# Reshaping a minibinder against an anaerobic sulfatase-maturing enzyme

The binder covers a patch of a bacterial anaerobic sulfatase-maturing enzyme where an exposed β-strand runs beside loops and a helix bearing nonpolar side chains. It is a 69-residue minibinder that meets this surface mainly with its second helix and third strand.

Target sequence: MKKDVGQYFVQIFDATLANTVGEQPGSCIYAEKCGHASVMEFNGDVYACDHYVFPEYKIGNIKTHTIFEMMFSEKQLRFGADKKDKLPTQCRECEFLKLCNGECPKNRIIKTPTGEPGLNYLCAGFKMYYRHTKPYMEFMANELFFKRSPANVMHWARENKK

Starting binder: FRRFFRRFRRYFRRFDRRDPDEILRRLYRFAQRRRPPGPAFRTPLGSHPIYFFLEPNPQGRPRVLIHLQ

Modelled complex:
């Protein structure tokens, strides 16, 4: 699968704005919970998501279960809720929690400095990004509140040189 | 909230009588054609489409992403 750098920036940028204004971020990666997008293999086996195609994350088979039974099963609901419930203390106390939500659990493969598991290995980079984009997100949120274009941030940014 | 899930489960039971292999084939056809919203399911909050996308699988045959929303 190939995605260019520009495509990744568009995704996180849009999700940051959505989370800033209290809207759905459009991607499970930056949402509080996941589990709304499962994946089916050719034999009909359905897994919790495309990053977790492993036996322990199988939620059923399309030949024997309905989509509803699998997607709203206790196992799948727990999988989605664990995105929030298994955040380490550092994330729960982070000023950017509302924007980040710990990002995808597949990347939560390191320990916090205090030894807690479940820290995203990209955490430092996300914090730099959220700090740098915060004034732009606040400007765009204000424009949306007053029913103006968030694209106005481009003119504002040139006047403020950042 | 539990009444909502019970109603959904009852609604989907009608599809349990279909040929299992046909259901699999239909989902792949939906995903291959990149159709706009597929069949909808109804909730107390309204009608919600189910999206099906074909996803490459470097280790084998393509997968179908099943997206609620």
């Amino acid at each position: 699968m190939k995605k260019d750098v520009g495509q990744y920036f568009v995704q996180i940028f849009d999700a940051t704005l959505a989370n800033t204004v209290g809207e759905q971020p459009g991607s499970c990666i930056y949402a509080e919970k996941c589990g709304h997008a499962s994946v089916m293999e050719f034999n009909g086996d359905v897994y919790a998501c495309d990053h977790y195609v492993f036996p322990e994350y199988k939620i059923g088979n399309i030949k024997t279960h309905t989509i509803f039974e699998m997607m709203f099963s206790e196992k799948q609901l727990r999988f989605g809720a664990d995105k929030k419930d298994k955040l380490p203390t550092q994330c729960r106390e982070c000023e950017f929690l509302k924007l980040c939500n710990g990002e995808c659990p597949k990347n939560r493969i390191i320990k916090t400095p205090t030894g807690e598991p479940g820290l995203n290995y990209l955490c430092a980079g996300f914090k730099m990004y959220y700090r740098h984009t915060k004034p732009y997100m606040e400007f765009m949120a204000n424009e949306l509140f007053f029913k103006r274009s968030p694209a106005n941030v481009m003119h504002w940014a040139r006047e403020n040189k950042k | 909230f539990r009444r909502f899930f019970r109603r959904f489960r009852r609604y989907f039971r009608r599809f349990d009588r279909r040929d299992p292999d046909e259901i699999l084939r239909r989902l792949y056809r939906f995903a291959q054609r990149r159709r706009p919203p597929g069949p909808a399911f109804r909730t107390p909050l309204g009608s919600h489409p189910i999206y099906f996308f074909l996803e490459p699988n470097p280790q084998g045959r393509p997968r179908v992403l099943i997206h609620l929303q």

All structures and binding outcomes here are computer predictions, and none has been measured. Each trial mutates the incumbent, the best design so far, and is compared with it. Residues of the enzyme are always marked as the target's; all others belong to the binder.

## Trial 1: L24W and I66D

Adding L24W and I66D should make predicted binding far weaker. L24, on helix 2, nestles against target M40, F42 and I62. I66, on strand 3, pairs its backbone with target S38 and touches target I67. The variant cannot be placed reliably and is dropped. Tryptophan may crowd the first site, and aspartate is costly to bury in the second.

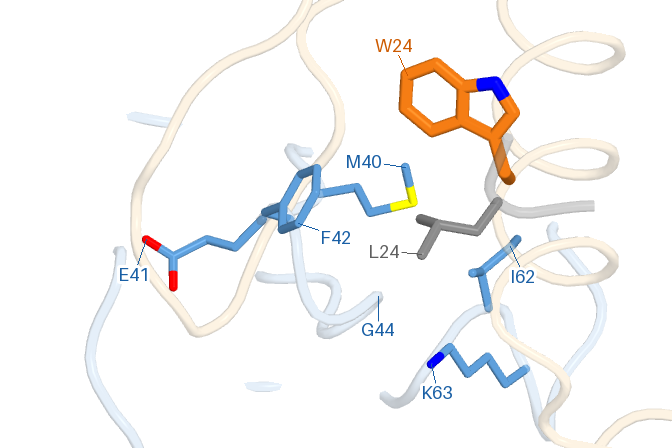
L24W beside target M40, F42 and I62, with the old side chain gray, the new one orange and target residues blue. Dashes in these pictures mark polar contacts in a single prediction; the text counts only contacts that most of the models share.

## Trial 2: L24M and R63E

With L24M and R63E installed, the design is predicted to be a far inferior binder. Methionine keeps position 24 nonpolar, but R63E reverses a strand 3 charge that forms a salt bridge with target E41. Repulsion is a plausible cause, though no dependable complex emerges to show it. The incumbent stays.

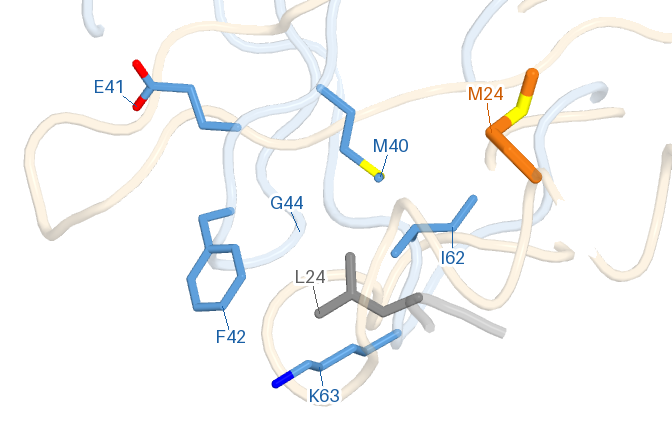
L24M near target M40, F42 and I62.

## Trial 3: D16R and P20A

Our model suggests that D16R with P20A greatly hinders recognition of the target. Loop residue D16 has no lasting target contact, while P20 on helix 2 rests against target K63. The variant's placement is uncertain, and these sparse contacts do not explain so large a loss. Neither mutation is kept.

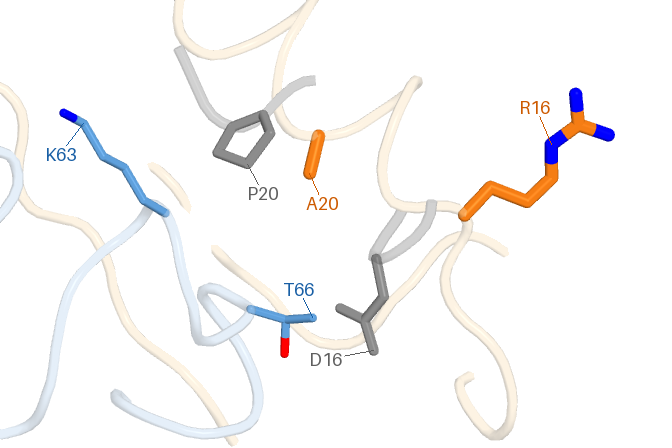
P20A and D16R, shown with target K63 and T66.

## Trial 4: D16L and L24H

The D16L and L24H variant is expected to lose much of its affinity. It has no convincing bound arrangement and is set aside. Histidine brings a polar ring to leucine's place among target M40, F42 and I62, probably a poor match, although the loop mutation may also contribute.

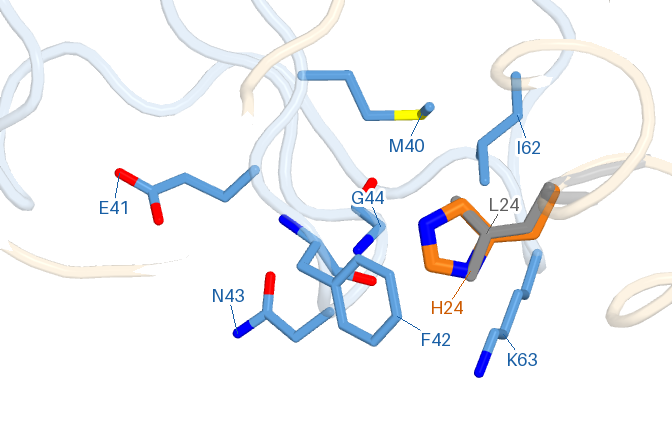
L24H with target M40, F42 and I62.

## Trial 5: N57Y, L65Y and H67D

Taken as a whole, the N57Y, L65Y and H67D variant is predicted to bind far less tightly than the incumbent. Loop residue N57 only grazes target E41, while L65 and H67 on strand 3 both lean on target A37. Extra bulk and charge could disturb this strand's fit, but without a trustworthy complex the cause stays open. All three are discarded.

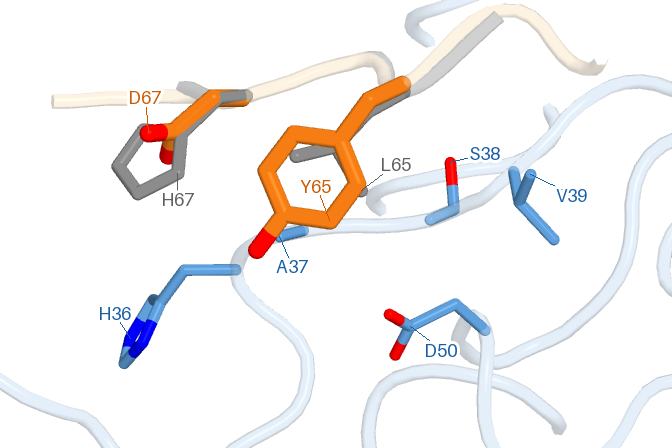
L65Y and H67D near target H36, A37, V39 and D50.

## Trial 6: R2H and P39L

Adding R2H and P39L should make predicted binding tighter. Neither position 2, near the amino terminus, nor position 39, in strand 1, holds a consistent target contact before or after, so contacts do not explain the gain. Leucine generally suits a strand better than proline and might steady the fold. This variant becomes the incumbent.

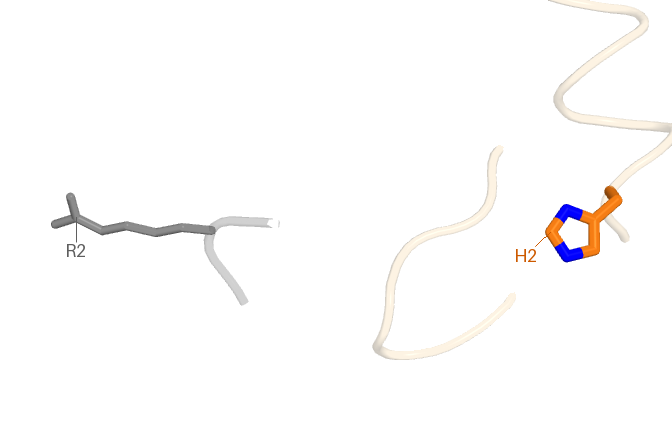
R2H, with no target residue near enough to draw.

## Trial 7: I23V and I66P

With I23V and I66P installed, the design is expected to prove a much poorer binder. Valine shortens a helix 2 side chain that touches target I62. Proline lacks an amide hydrogen and constrains the backbone, so it probably disrupts the pairing of position 66 with target S38. The model finds no clear docking arrangement, and the incumbent stands.

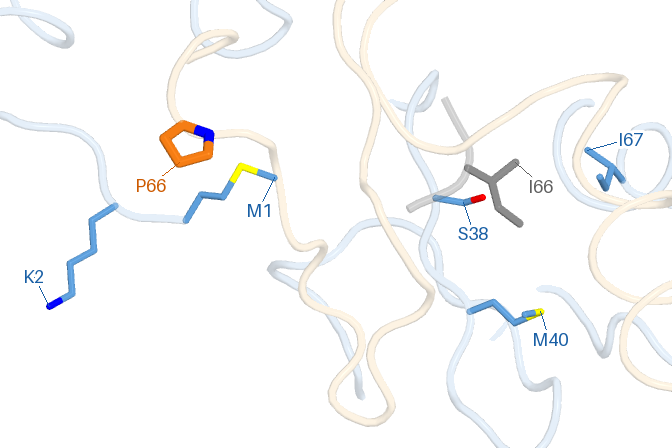
I66P beside target S38, M40 and I67.

## Trial 8: I23Y, Y28L and V64A

Our model suggests that I23Y, Y28L and V64A together severely hinder recognition. In the incumbent, I23 touches target I62, while Y28 on helix 2 lies against target M40 and F42 and hydrogen-bonds to the latter's backbone. V64 on strand 3 both pairs with and presses against target M40. Shrinking positions 28 and 64 may uncover that methionine, though the variant has no reliable placement. It is dropped.

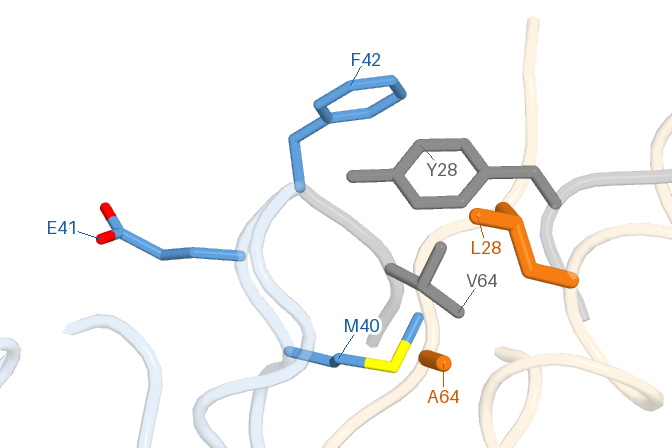
Y28L and V64A around target M40, E41 and F42.

## Trial 9: E55S and I66F

The E55S and I66F variant is predicted to lose a great deal of affinity. E55 on strand 2 sits close to target D50, so serine should relieve a repulsion. Any such benefit may be outweighed by fitting a large ring at position 66, where the strands pair. No credible complex settles the matter, and neither mutation advances.

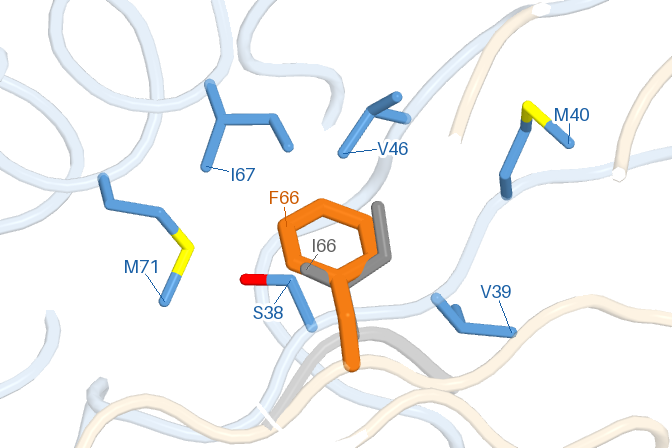
I66F among target S38, M40, V46, I67 and M71.

## Trial 10: R3F, Y28W and H67E

Taken together, R3F, Y28W and H67E are predicted to give tighter binding than the incumbent. On helix 1, F3 reaches target G26 and S27, where arginine had no stable partner. W28 keeps the contact with target M40 and the hydrogen bond to the target F42 backbone, and its larger ring also reaches target N43, G44, I62 and K63. E67 only brushes target H36 and A37.

The binder shifts as well. D21 trades its salt bridge with target K63 for a hydrogen bond to the target I67 backbone, and Q32 gains one to the target F42 backbone. Tryptophan's wider coverage is an attractive explanation, but it is not tested alone. All three mutations are carried forward.

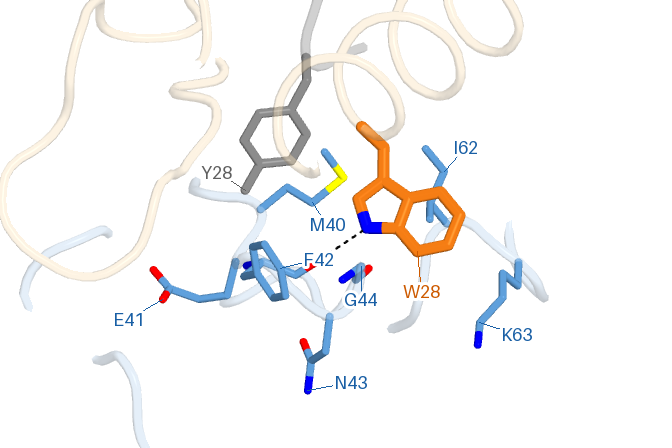
Y28W with target M40, F42, N43, G44, I62 and K63.

## Trial 11: F1L and L24N

Adding F1L and L24N should make modelled binding far weaker. Position 1 loses its faint contact with target I29 and H51. L24 sits against target M40, I62 and I67, whereas N24 hydrogen-bonds to the backbone of target I62, H65 and I67. The binder moves, and D21 loses its hydrogen bond to the target. The new polar bonds apparently fail to repay these losses, and the incumbent remains.

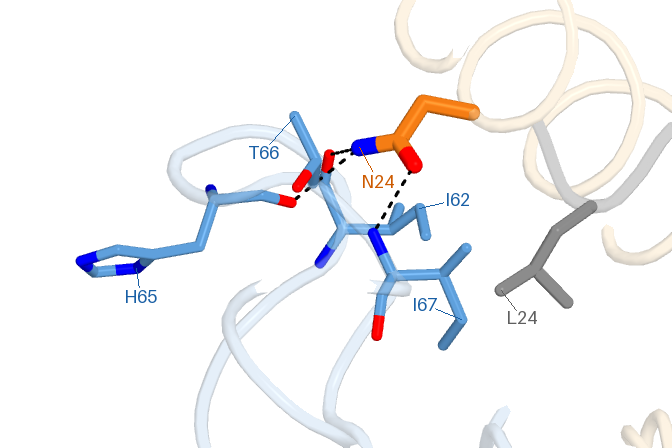
L24N near target I62, H65, T66 and I67.

## Trial 12: F3N, W28L and R63V

With F3N, W28L and R63V installed, the design is computed to be a far inferior binder. N3 and L28 both lose steady contact with the target, although V63 still touches target V39 and also meets target E41. As the binder shifts, Q32 and P62 leave target F42. Losing two aromatic surfaces probably contributes, and the variant is rejected.

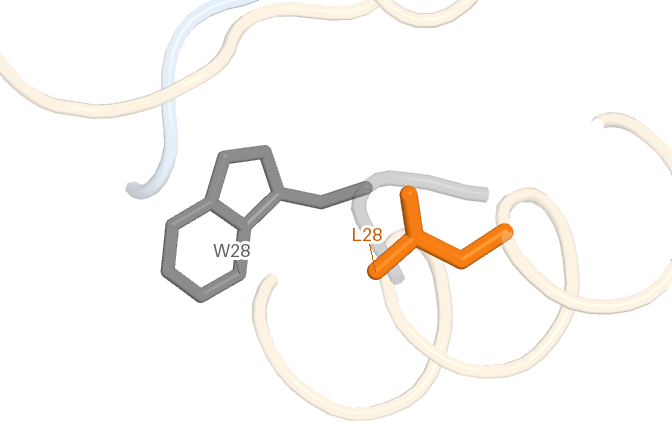
W28L, with no target residue close enough to show.

## Trial 13: F3R, P20A and W28F

Our model suggests that F3R, P20A and W28F strongly hinder recognition. R3 loses hold of the target, A20 meets target K63, and F28 covers only target M40 and F42. Phenylalanine cannot donate tryptophan's hydrogen bond, so an aromatic ring alone may be insufficient. In the shifted complex, D21 regains its salt bridge with target K63, but D21 and Q32 lose their bonds to the target backbone. The incumbent holds.

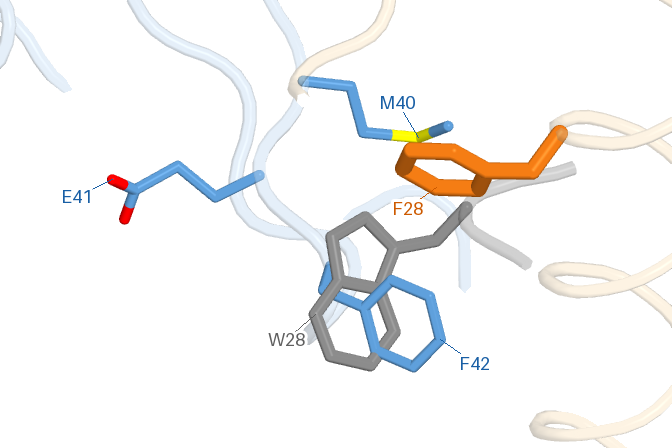
W28F beside target M40, E41 and F42.

## Trial 14: D21N, R63M and I66K

The D21N, R63M and I66K variant is expected to suffer a large loss of affinity. It removes the charge from D21, which bonds to the target I67 backbone, and from R63, which lies on target V39. It also puts lysine where I66 meets nonpolar target M71. Burying that charge is a likely penalty, but the bound geometry is unresolved. Nothing is carried forward.

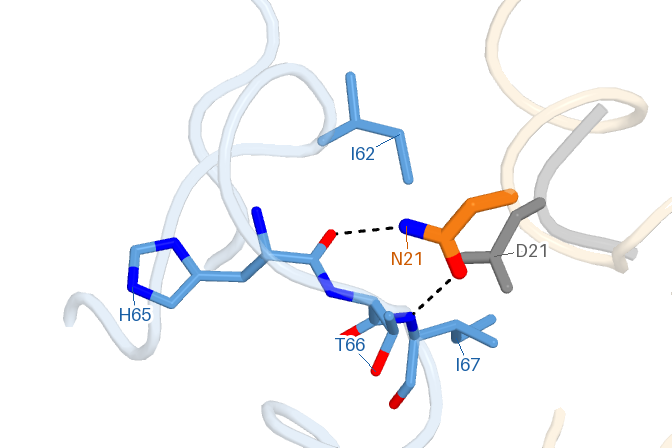
D21N with target I62, H65, T66 and I67.

## Trial 15: Q32I and L68N

Taken as a pair, Q32I and L68N are predicted to leave binding far looser than the incumbent's. Isoleucine cannot reproduce glutamine's hydrogen bond from helix 2 to the target F42 backbone. Asparagine is a polar substitute for L68, which covers target M71 and F72 from strand 3. Either mismatch could explain the result. The variant docks unconvincingly and is discarded.

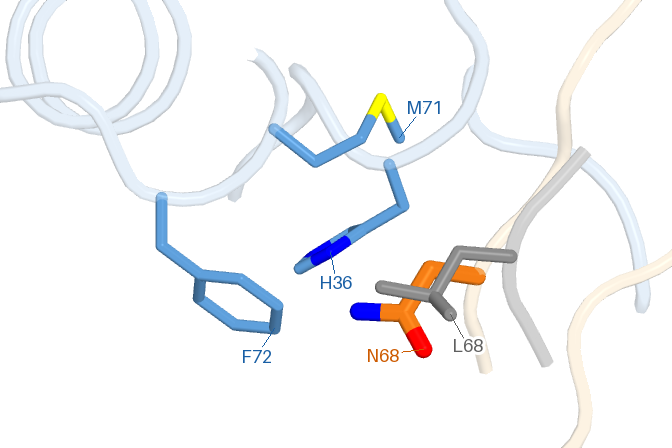
L68N near target H36, M71 and F72.

## Trial 16: V64E and E67S

Adding V64E and E67S should make computed binding much weaker. E67 has only a glancing contact to lose, whereas V64 meets target M40 through both backbone and side chain. A carboxylate against that methionine seems the likelier problem, though the model cannot position the variant with confidence. The incumbent is unchanged.

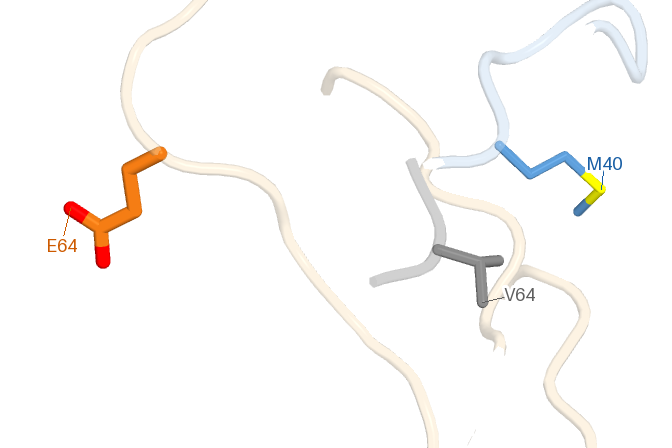
V64E beside target M40.

## Trial 17: P44R and E67Y

With P44R and E67Y installed, the design is predicted to be a superior binder. Y67 settles against target A37, which glutamate only skimmed. Position 44 in strand 1 stays clear of the target, although replacing proline may alter the fold. Elsewhere H48 gains contact with target F72, while F3, W28 and I66 lose target G26, N43 and M71, respectively. Either mutation could be responsible, and both enter the incumbent.

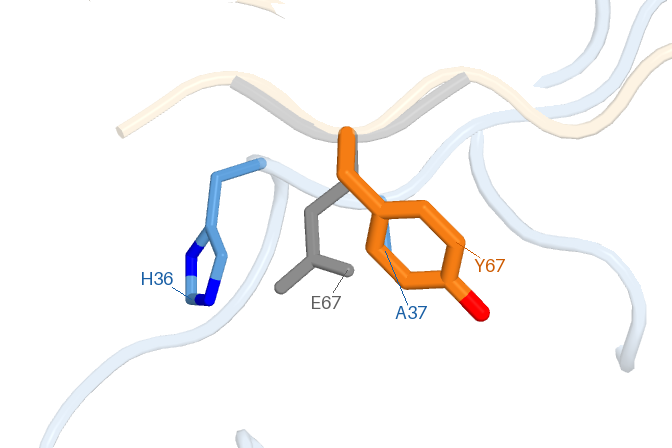
E67Y with target H36 and A37.

## Trial 18: P62I and I66V

Our model suggests that P62I with I66V hinders recognition. Loop residue P62 rests on target F42, which its replacement hardly reaches. V66 preserves the backbone bond to target S38, perhaps explaining why the loss is not severe. H48 also leaves target F72, and E55 comes near the like charge of target D50. Neither mutation is retained.

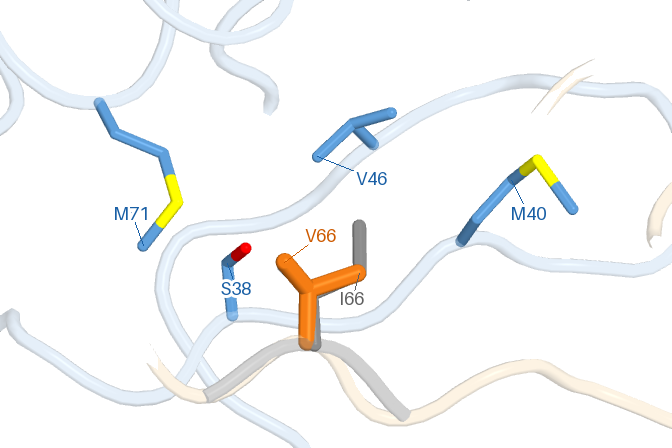
I66V among target S38, M40, V46 and M71.

## Trial 19: F1I and D21E

The F1I and D21E variant is predicted to lose much of the incumbent's affinity. Position 1 has no persistent contact in either design. D21 sits at target T66 and I67, but E21 instead pairs its backbone with target F42 in a displaced complex. L24 leaves target I62 and I67, and W28 leaves target M40. Glutamate's extra length may spoil the original hydrogen-bond geometry. The incumbent stays.

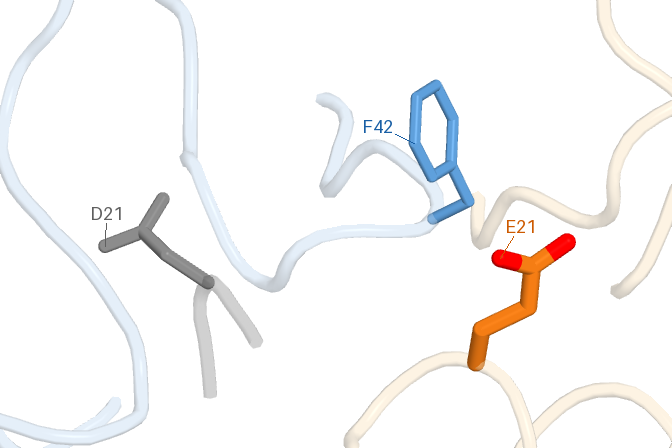
D21E beside target F42.

## The design with R2H, R3F, Y28W, P39L, P44R and H67Y

The best design comes from trial 17 and builds on trials 6 and 10. It is predicted to bind far better than the starting binder, with a confidently modelled interface.

Final binder: FHFFFRRFRRYFRRFDRRDPDEILRRLWRFAQRRRPPGLAFRTRLGSHPIYFFLEPNPQGRPRVLIYLQ

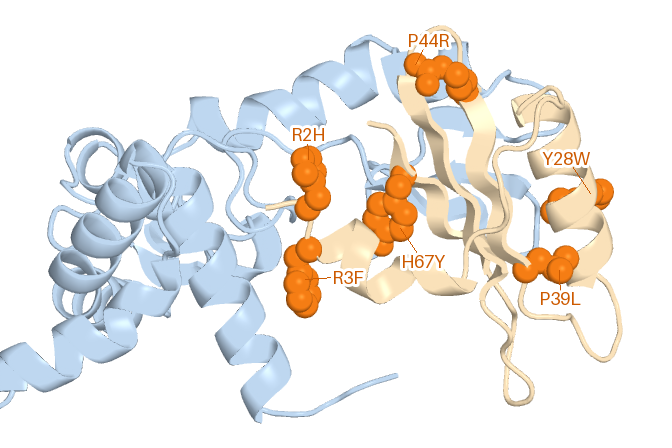
The final complex, with the target pale blue, the binder pale orange and side chains that differ from the start as orange spheres.

## What this target wants from a binder

The predictions favor a strand that pairs with the target's exposed edge, with V64, I66 and L68 bonding backbone to backbone with target M40, S38 and H36. Aliphatic side chains suit these positions, with V64 against target M40 and L68 over target M71 and F72. Between them, Y67 rests on target A37, though position 67 accepts varied chemistry.

On helix 2, the favored arrangement has leucine at 24 against target M40, I62 and I67, and tryptophan at 28, offering both a broad ring and a hydrogen bond to the target F42 backbone. A short aspartate at 21 and a glutamine at 32 flank them with bonds to the backbone of target I67 and F42. Around the rim, F3 touches target Q11, P62 meets target F42, and R63 forms a salt bridge with target D50.

The predictions disfavor variants with charge at 64 or 66, proline or a large ring at 66, a polar residue at 68, or an acid at 63. They also disfavor every tested replacement of L24, D21 and W28. Because each mutation arrives with others, these preferences remain inferences from combinations.